Minibinder design against an Imm52 family immunity protein

A tryptophan on a β-strand marks one end of the binding site on the target, an Imm52 family immunity protein from Capnocytophaga. From there the site crosses a sheet rich in small and polar side chains to loops bearing aromatic and acidic residues. The binder is a 63-residue minibinder with four helices, the first of which lies along that sheet.

Target sequence: MKYAKIESISIIWGARKESIESITDKVVTSLEHLSMRFPDIFSKFYCLGNNLQSSLKQEVFINKECITNILKEKLDKEDEAFGTRIGLWNGKKEYEEQASCSAKLGSYSQYLFNNFVLDLPKNTSYTLEEIKDTIFLLNKLFIGEEIKINGETQVSF

Starting binder: MSFEEFQIRVFRRFSISFSPKMRKEIKRNSKSDEEAEEKIVENFLLLESGKFTLSSILKEILK

The predicted pose of the binder on its target:
Amino acid sequence: MKYAKIESISIIWGARKESIESITDKVVTSLEHLSMRFPDIFSKFYCLGNNLQSSLKQEVFINKECITNILKEKLDKEDEAFGTRIGLWNGKKEYEEQASCSAKLGSYSQYLFNNFVLDLPKNTSYTLEEIKDTIFLLNKLFIGEEIKINGETQVSF
Amino acid sequence: MSFEEFQIRVFRRFSISFSPKMRKEIKRNSKSDEEAEEKIVENFLLLESGKFTLSSILKEILK
């Protein structure tokens, strides 16, 4: 299967209980990579809120304190088996430049998988060769069990 | 294009968080695959409001 244009990458794994400290370290590492590798896309991160105005007031800095606070706040208060989540975006004004990084983490519920999802801007045209090192890094970091590219599961990478 | 359209794009991609078991249950309680997908997106929008937990939303879907 060939991809002339990569739009999304998903690293997926099944039930896995993880500490907030462990998943904080993984999230920080992933965001540091994305900011370094794609500085024009991921120069800033914001929480994905329920509306644009409130979201743009919630800038997220790439450090353990900021990320830990988000992950603790998003921890499921009614059932810890559902883990936590974090949803971030790049704050760009134009739809075609908008990109996001979202994760479901620490879930050991039978109803949820864990994942890390990278949603690239519509106005970019990265090939698989240009992005494969990022895919490998993310997969290794999260100890992924399945990789999807543009929504299609990869048999071999 | 609006911010809501971007949120929907993101939530559709993030919907892979649902296990096959959960997706099957949502589909069983829906009239179509389209209705099932709309339920998933609507629930992620509810999560962003801060009023609900993922566990509470999933219990509601499974009713």

All structures and binding outcomes here are computer predictions, not measurements. Each variant is made from the best design so far, called the parent, and compared with it. Changes are always to the binder.

1. Under the F18M variant, interaction with the target is predicted to be essentially unaffected. F18, in the loop after helix 1, rests against target L112, whereas methionine finds no lasting partner. That ring contact appears dispensable, and the parent stays the same.

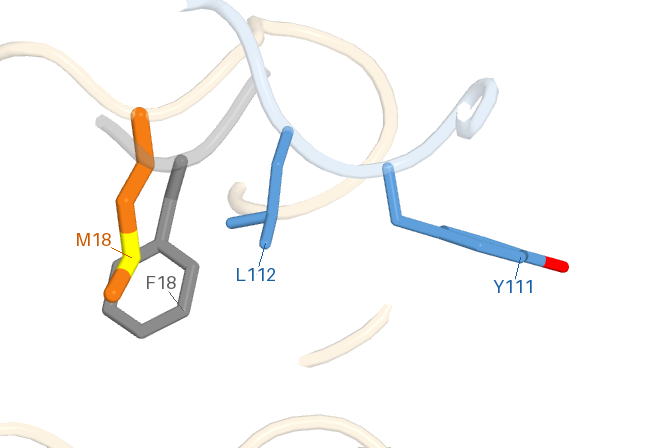
F18M near target Y111 and L112, with the old side chain gray, the new one orange and target residues blue. Here and below, any dashes link polar atoms that lie close in one sampled model; the discussion ignores those that don't recur across predictions.

2. S55Y is expected to leave binding about as it is. In helix 4, the serine side chain hydrogen-bonds to target D76. Tyrosine gives up that bond, keeps the backbone bond and the contact with target F82, and reaches target E78 and D79. The added packing may offset the loss. The change is not kept.

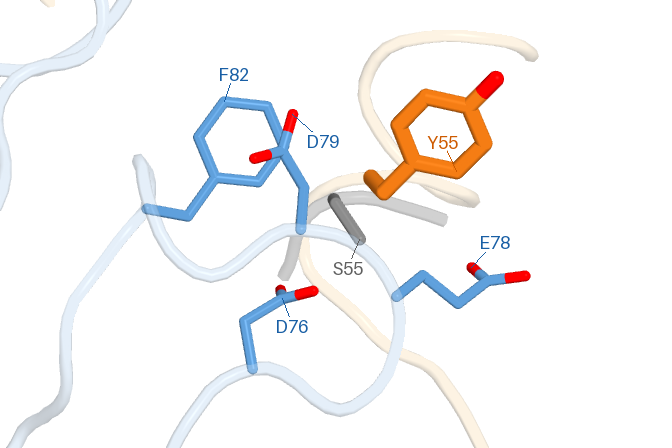
S55Y with target D76, E78, D79 and F82.

3. Computationally, the binder carrying E5Y binds comparably to the parent. The glutamate in helix 1 only grazes target Y95, while tyrosine settles against it. This aromatic contact brings no evident benefit, so E5 stays.

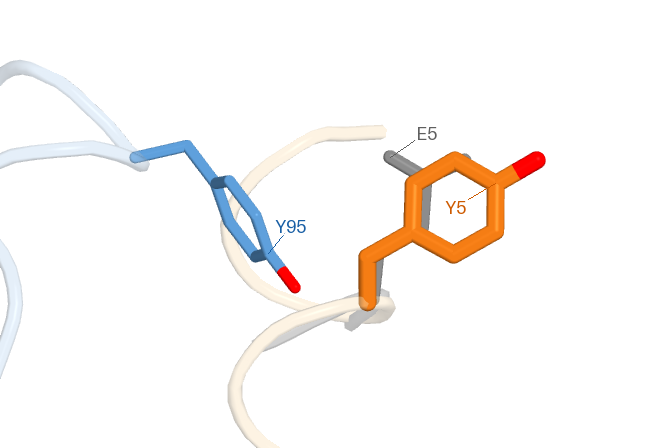
E5Y beside target Y95.

4. Predicted binding strength for the F14P, F18D and E48A variant is far lower than for the parent. In the parent, F14 covers target S102, A103, K104 and N115, F18 meets target L112, and E48 forms a salt bridge with target R85. The variant cannot be placed reliably on the target. Proline may distort helix 1, and the other changes remove a hydrophobic ring and a paired charge, but no single cause is isolated.

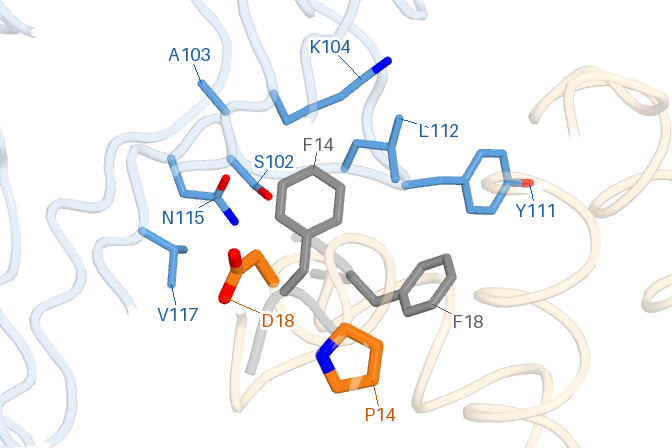
F14P and F18D laid onto the parent's pose, near target S102, K104, L112 and N115.

5. The modelled outcome of F3Y, V10R and T53S is no real change in binding. In helix 1, Y3 stays against target L52 and W89 and bonds to the backbone of target G49, while R10 trades contact with target S100 for a hydrogen bond to S102. In the loop before helix 4, S53 preserves the bond to target E78. Binder S55 loses its bonds to target D76, so gains and losses may cancel. None of the changes is kept.

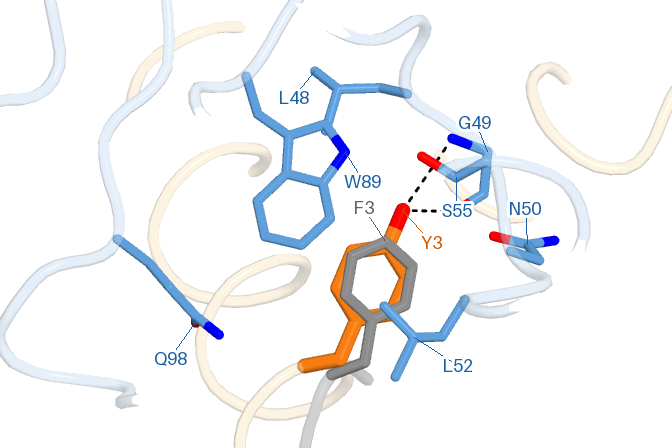
F3Y among target G49, L52 and W89.

6. Under the S17V variant, predicted interaction with the target is strongly favoured. At the end of helix 1, serine touches target K104 and hydrogen-bonds to target N115. Valine keeps the backbone bond to target F113 and nestles among target I12, F113 and N115, while N115 now bonds to the backbone of binder F14 and S15. A small hydrophobic group probably suits this partly nonpolar spot better than a hydroxyl. This variant becomes the parent.

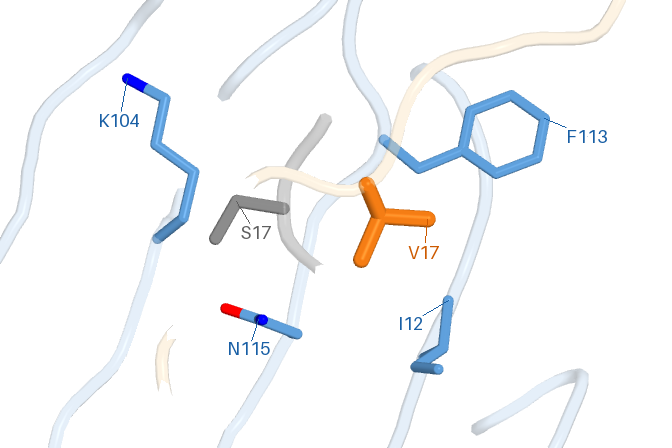
S17V with target I12, K104, F113 and N115.

7. T53N with S56Q is expected to weaken binding. T53 lies against target D76 and E78 and hydrogen-bonds to E78, but asparagine retains only the E78 packing. Position 56, in helix 4, just brushes target E78 with either side chain. The contacts suggest position 53 as the cause, though this pair cannot establish it.

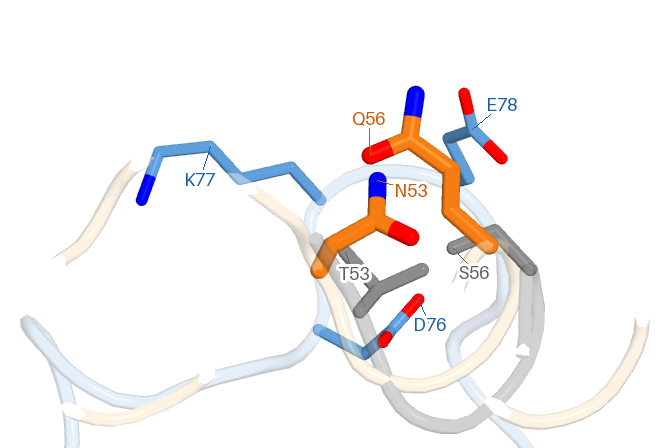
T53N and S56Q beside target D76, K77 and E78.

8. Computationally, the binder carrying S15T, T53N and S56Q binds less favourably than the parent. T15, in helix 1, lacks the serine's backbone bond to target N115. N53 scarcely reaches target E78, and Q56 has no stable contact. A looser hold on the target's acidic loop is again a plausible reason.

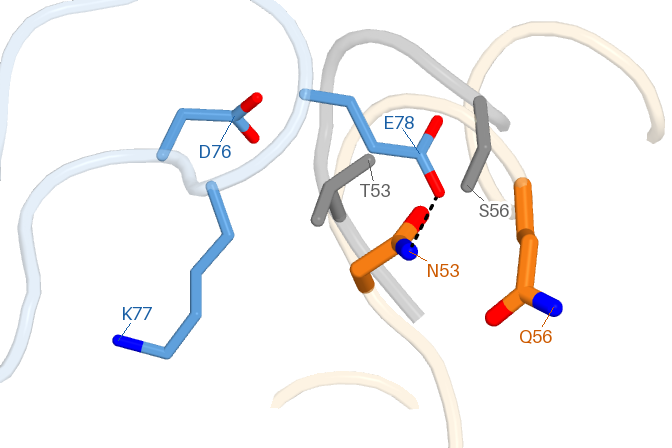
T53N and S56Q in this variant, with target D76, K77 and E78.

9. Modelled binding strength for the F3H variant is lower than for the parent. F3 sits among target N51, L52, S55 and W89, and histidine keeps all but target S55. Since tyrosine is tolerated in variant 5, this patch may prefer a large aromatic ring to the smaller, more polar imidazole.

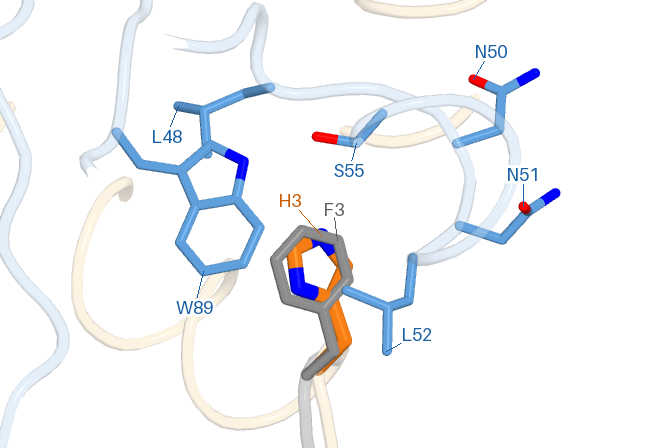
F3H among target N51, L52, S55 and W89.

10. The predicted outcome of M22L is a loss of binding. Both side chains, in helix 2, lean on target Y111, so the local contacts do not explain the result. Farther away, binder Q7 and S15 lose their hydrogen bonds to target N50 and N115, respectively. The parent keeps M22.

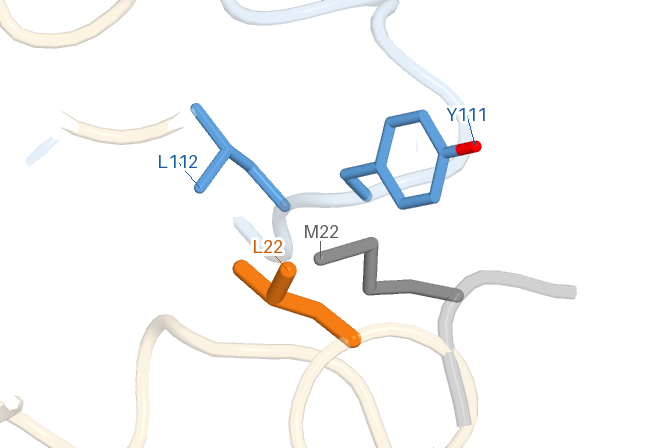
M22L near target Y111 and L112.

11. Under the M1I and S55A variant, interaction with the target is predicted to be disfavoured. At the binder's N-terminus, isoleucine meets target Y95 as methionine does. A55 keeps the backbone bond to target D76 but has no hydroxyl for the side-chain bond. Alanine may be too small to compensate as tyrosine seems to, although either change could be responsible.

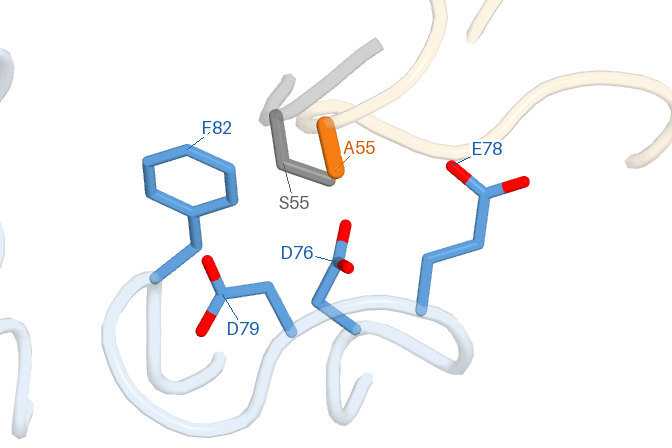
S55A with target D76, E78, D79 and F82.

12. T53N alone is expected to weaken binding. Asparagine touches target D76 but loses both packing and hydrogen bonding with target E78. This change could therefore account for variants 7 and 8. Threonine and serine both make the E78 bond, which suggests that a short hydroxyl side chain has the geometry this loop needs.

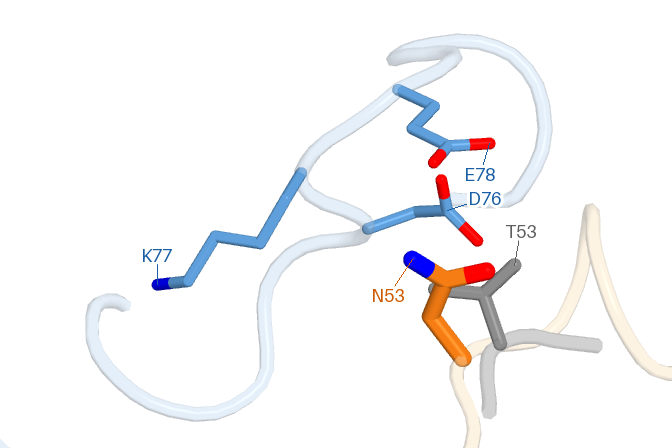
T53N beside target D76, K77 and E78.

13. Computationally, the binder carrying R13Y binds far less favourably than the parent. From helix 1, R13 forms salt bridges with target E7 and D119, bonds to the E7 backbone and lies over target S8. Tyrosine does none of this and merely skims target S10. A neutral, rigid ring is probably a poor substitute for a flexible positive side chain between acids.

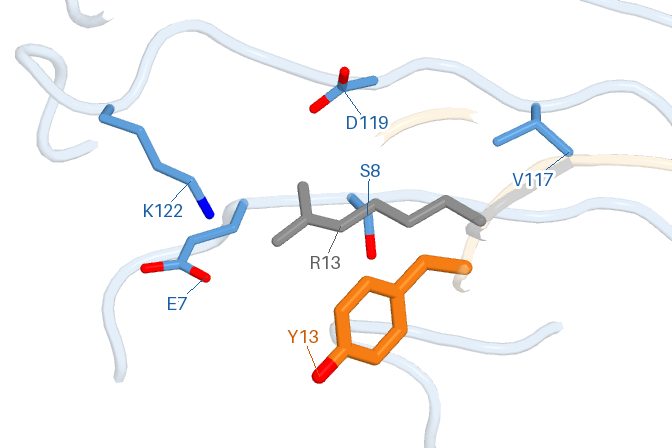
R13Y with target E7, S8, V117, D119 and K122.

14. Predicted binding strength for the F6L, V10H and F14M variant is far below the parent's. These positions line one face of helix 1: F6 contacts target W89, Y95, Q98 and A99, V10 contacts target S100, and F14 covers target S102 to K104. No trustworthy arrangement of the complex emerges. Reshaping this face probably spoils its fit to the sheet, but each change's share is unknown.

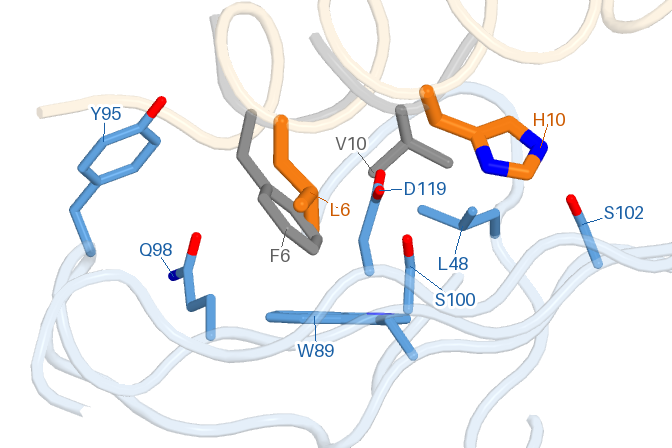
F6L and V10H near target W89, Y95, Q98 and S100.

15. The computed outcome of M1D is a loss of binding. Methionine lies against target Y95, while aspartate makes no persistent contact. Isoleucine also keeps this contact in variant 11, so the ring seems to prefer a nonpolar neighbour to a short, charged one.

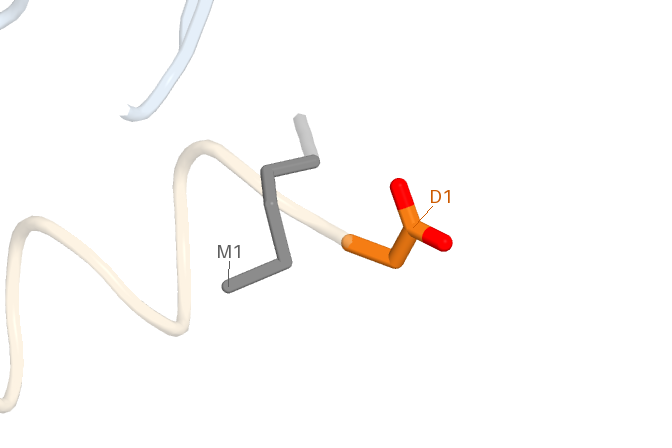
M1D, with the old binder laid onto the new pose and no target residue close enough to draw.

16. Under the S15T, S19T and L58V variant, predicted interaction with the target is favoured. T19, in the loop after helix 1, keeps the serine's bonds to the backbone of target Q110 and Y111 and adds packing against target Q110 and L112. In helix 4, V58 retains target F82 and L112 and gains Y111, which binder L62 also reaches. T15 hardly contacts target N115. A closer fit around the target's Y111 loop may explain the gain, though no change is isolated. All three pass into the new parent.

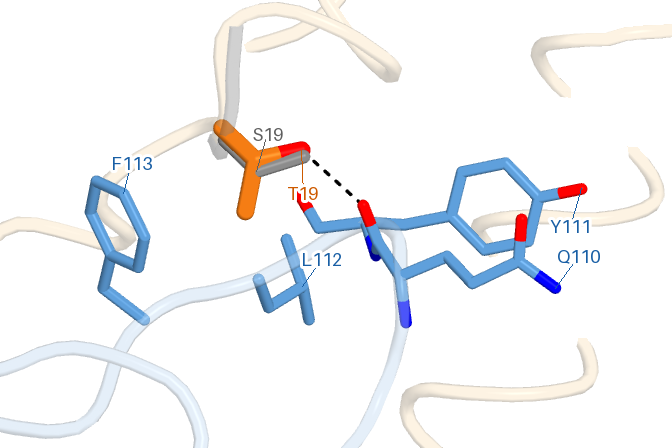
S19T against target Q110, Y111, L112 and F113.

17. R23K is expected to leave binding much as it is. Neither side chain at this helix 2 position engages the target steadily, and the positive charge is conserved. R23 stays.

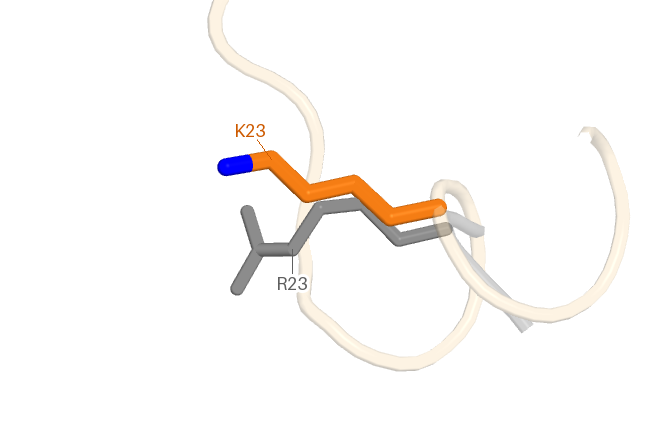
R23K, with no target residue close enough to draw.

18. Computationally, the binder carrying F6L, I16V and S56Q binds much less favourably than the parent. L6 keeps target L48, W89 and Q98 but loses Y95 and A99. Position 16, late in helix 1, shifts from target L112 to I12, and Q56 meets target E78. Both variants containing F6L fare very poorly, suggesting that leucine cannot fill this aromatic pocket, but the change is never tested alone.

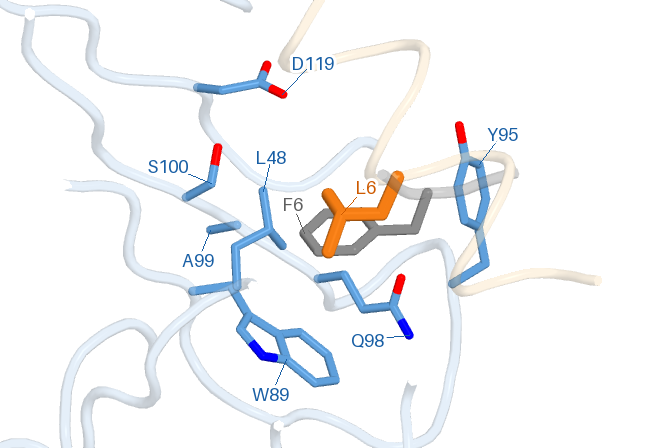
F6L among target L48, W89, Y95, Q98 and A99.

19. Predicted binding strength for the I16K and M22L variant is higher than for the parent. Position 16 leaves target L112 to lie against target K148, while L22 maintains the contact with target Y111. Binder F3 and F11 gain contact with target L48, and binder R13 loses its salt bridge to target D119. These contacts offer no clear explanation, especially as the lysines share a charge. M22L alone is unfavourable in an earlier parent, so its effect may depend on context or be outweighed by I16K. Both changes are kept.

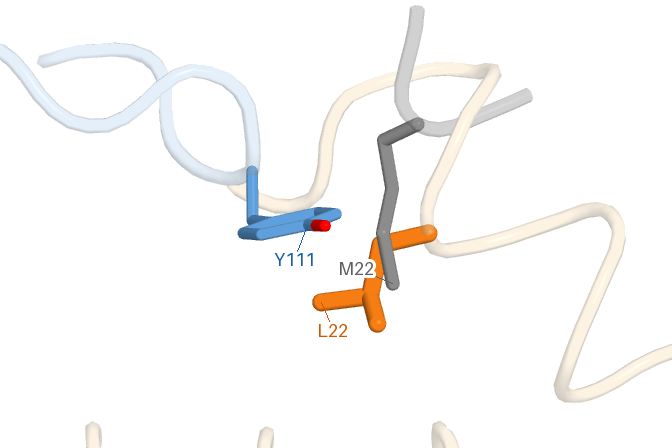
M22L beside target Y111.

Variant 19 is the best design overall. It carries S15T, I16K, S17V, S19T, M22L and L58V, and is predicted to bind far better than the starting binder.

Final binder: MSFEEFQIRVFRRFTKVFTPKLRKEIKRNSKSDEEAEEKIVENFLLLESGKFTLSSIVKEILK

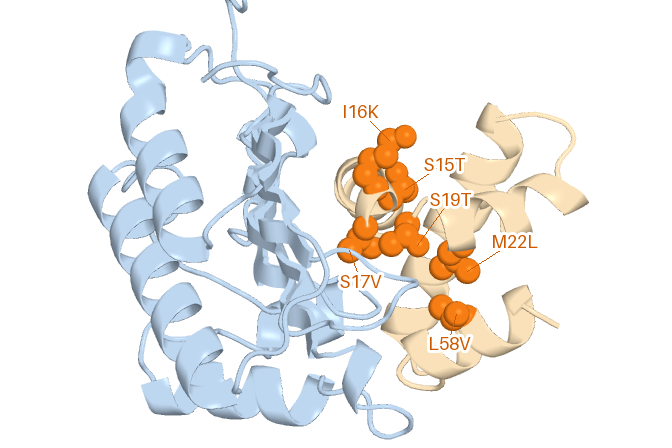
The final complex, with the target pale blue, the binder pale orange and side chains that differ from the start as orange spheres.

The predictions favour a binder whose first helix presents aromatic rings at positions 3 and 6 around target W89, a nonpolar residue just before the helix at 1, arginine at 13 facing target E7, and probably phenylalanine at 14 over the sheet. Valine at 17, against target F113 and N115, gives the clearest single gain. Beyond that helix, they favour short hydroxyl side chains at 19 and 53, bonding to the target's Y111 loop and E78 respectively, with aliphatic residues at 22, 58 and 62 around target Y111.

The single changes to avoid are aspartate at 1, histidine at 3, asparagine at 53 and especially tyrosine at 13, while leucine at 22 succeeds only in combination. Replacing F6 or F14 also looks risky, on the evidence of combined changes. New tyrosines at 5 or 55 add contact but no predicted binding strength.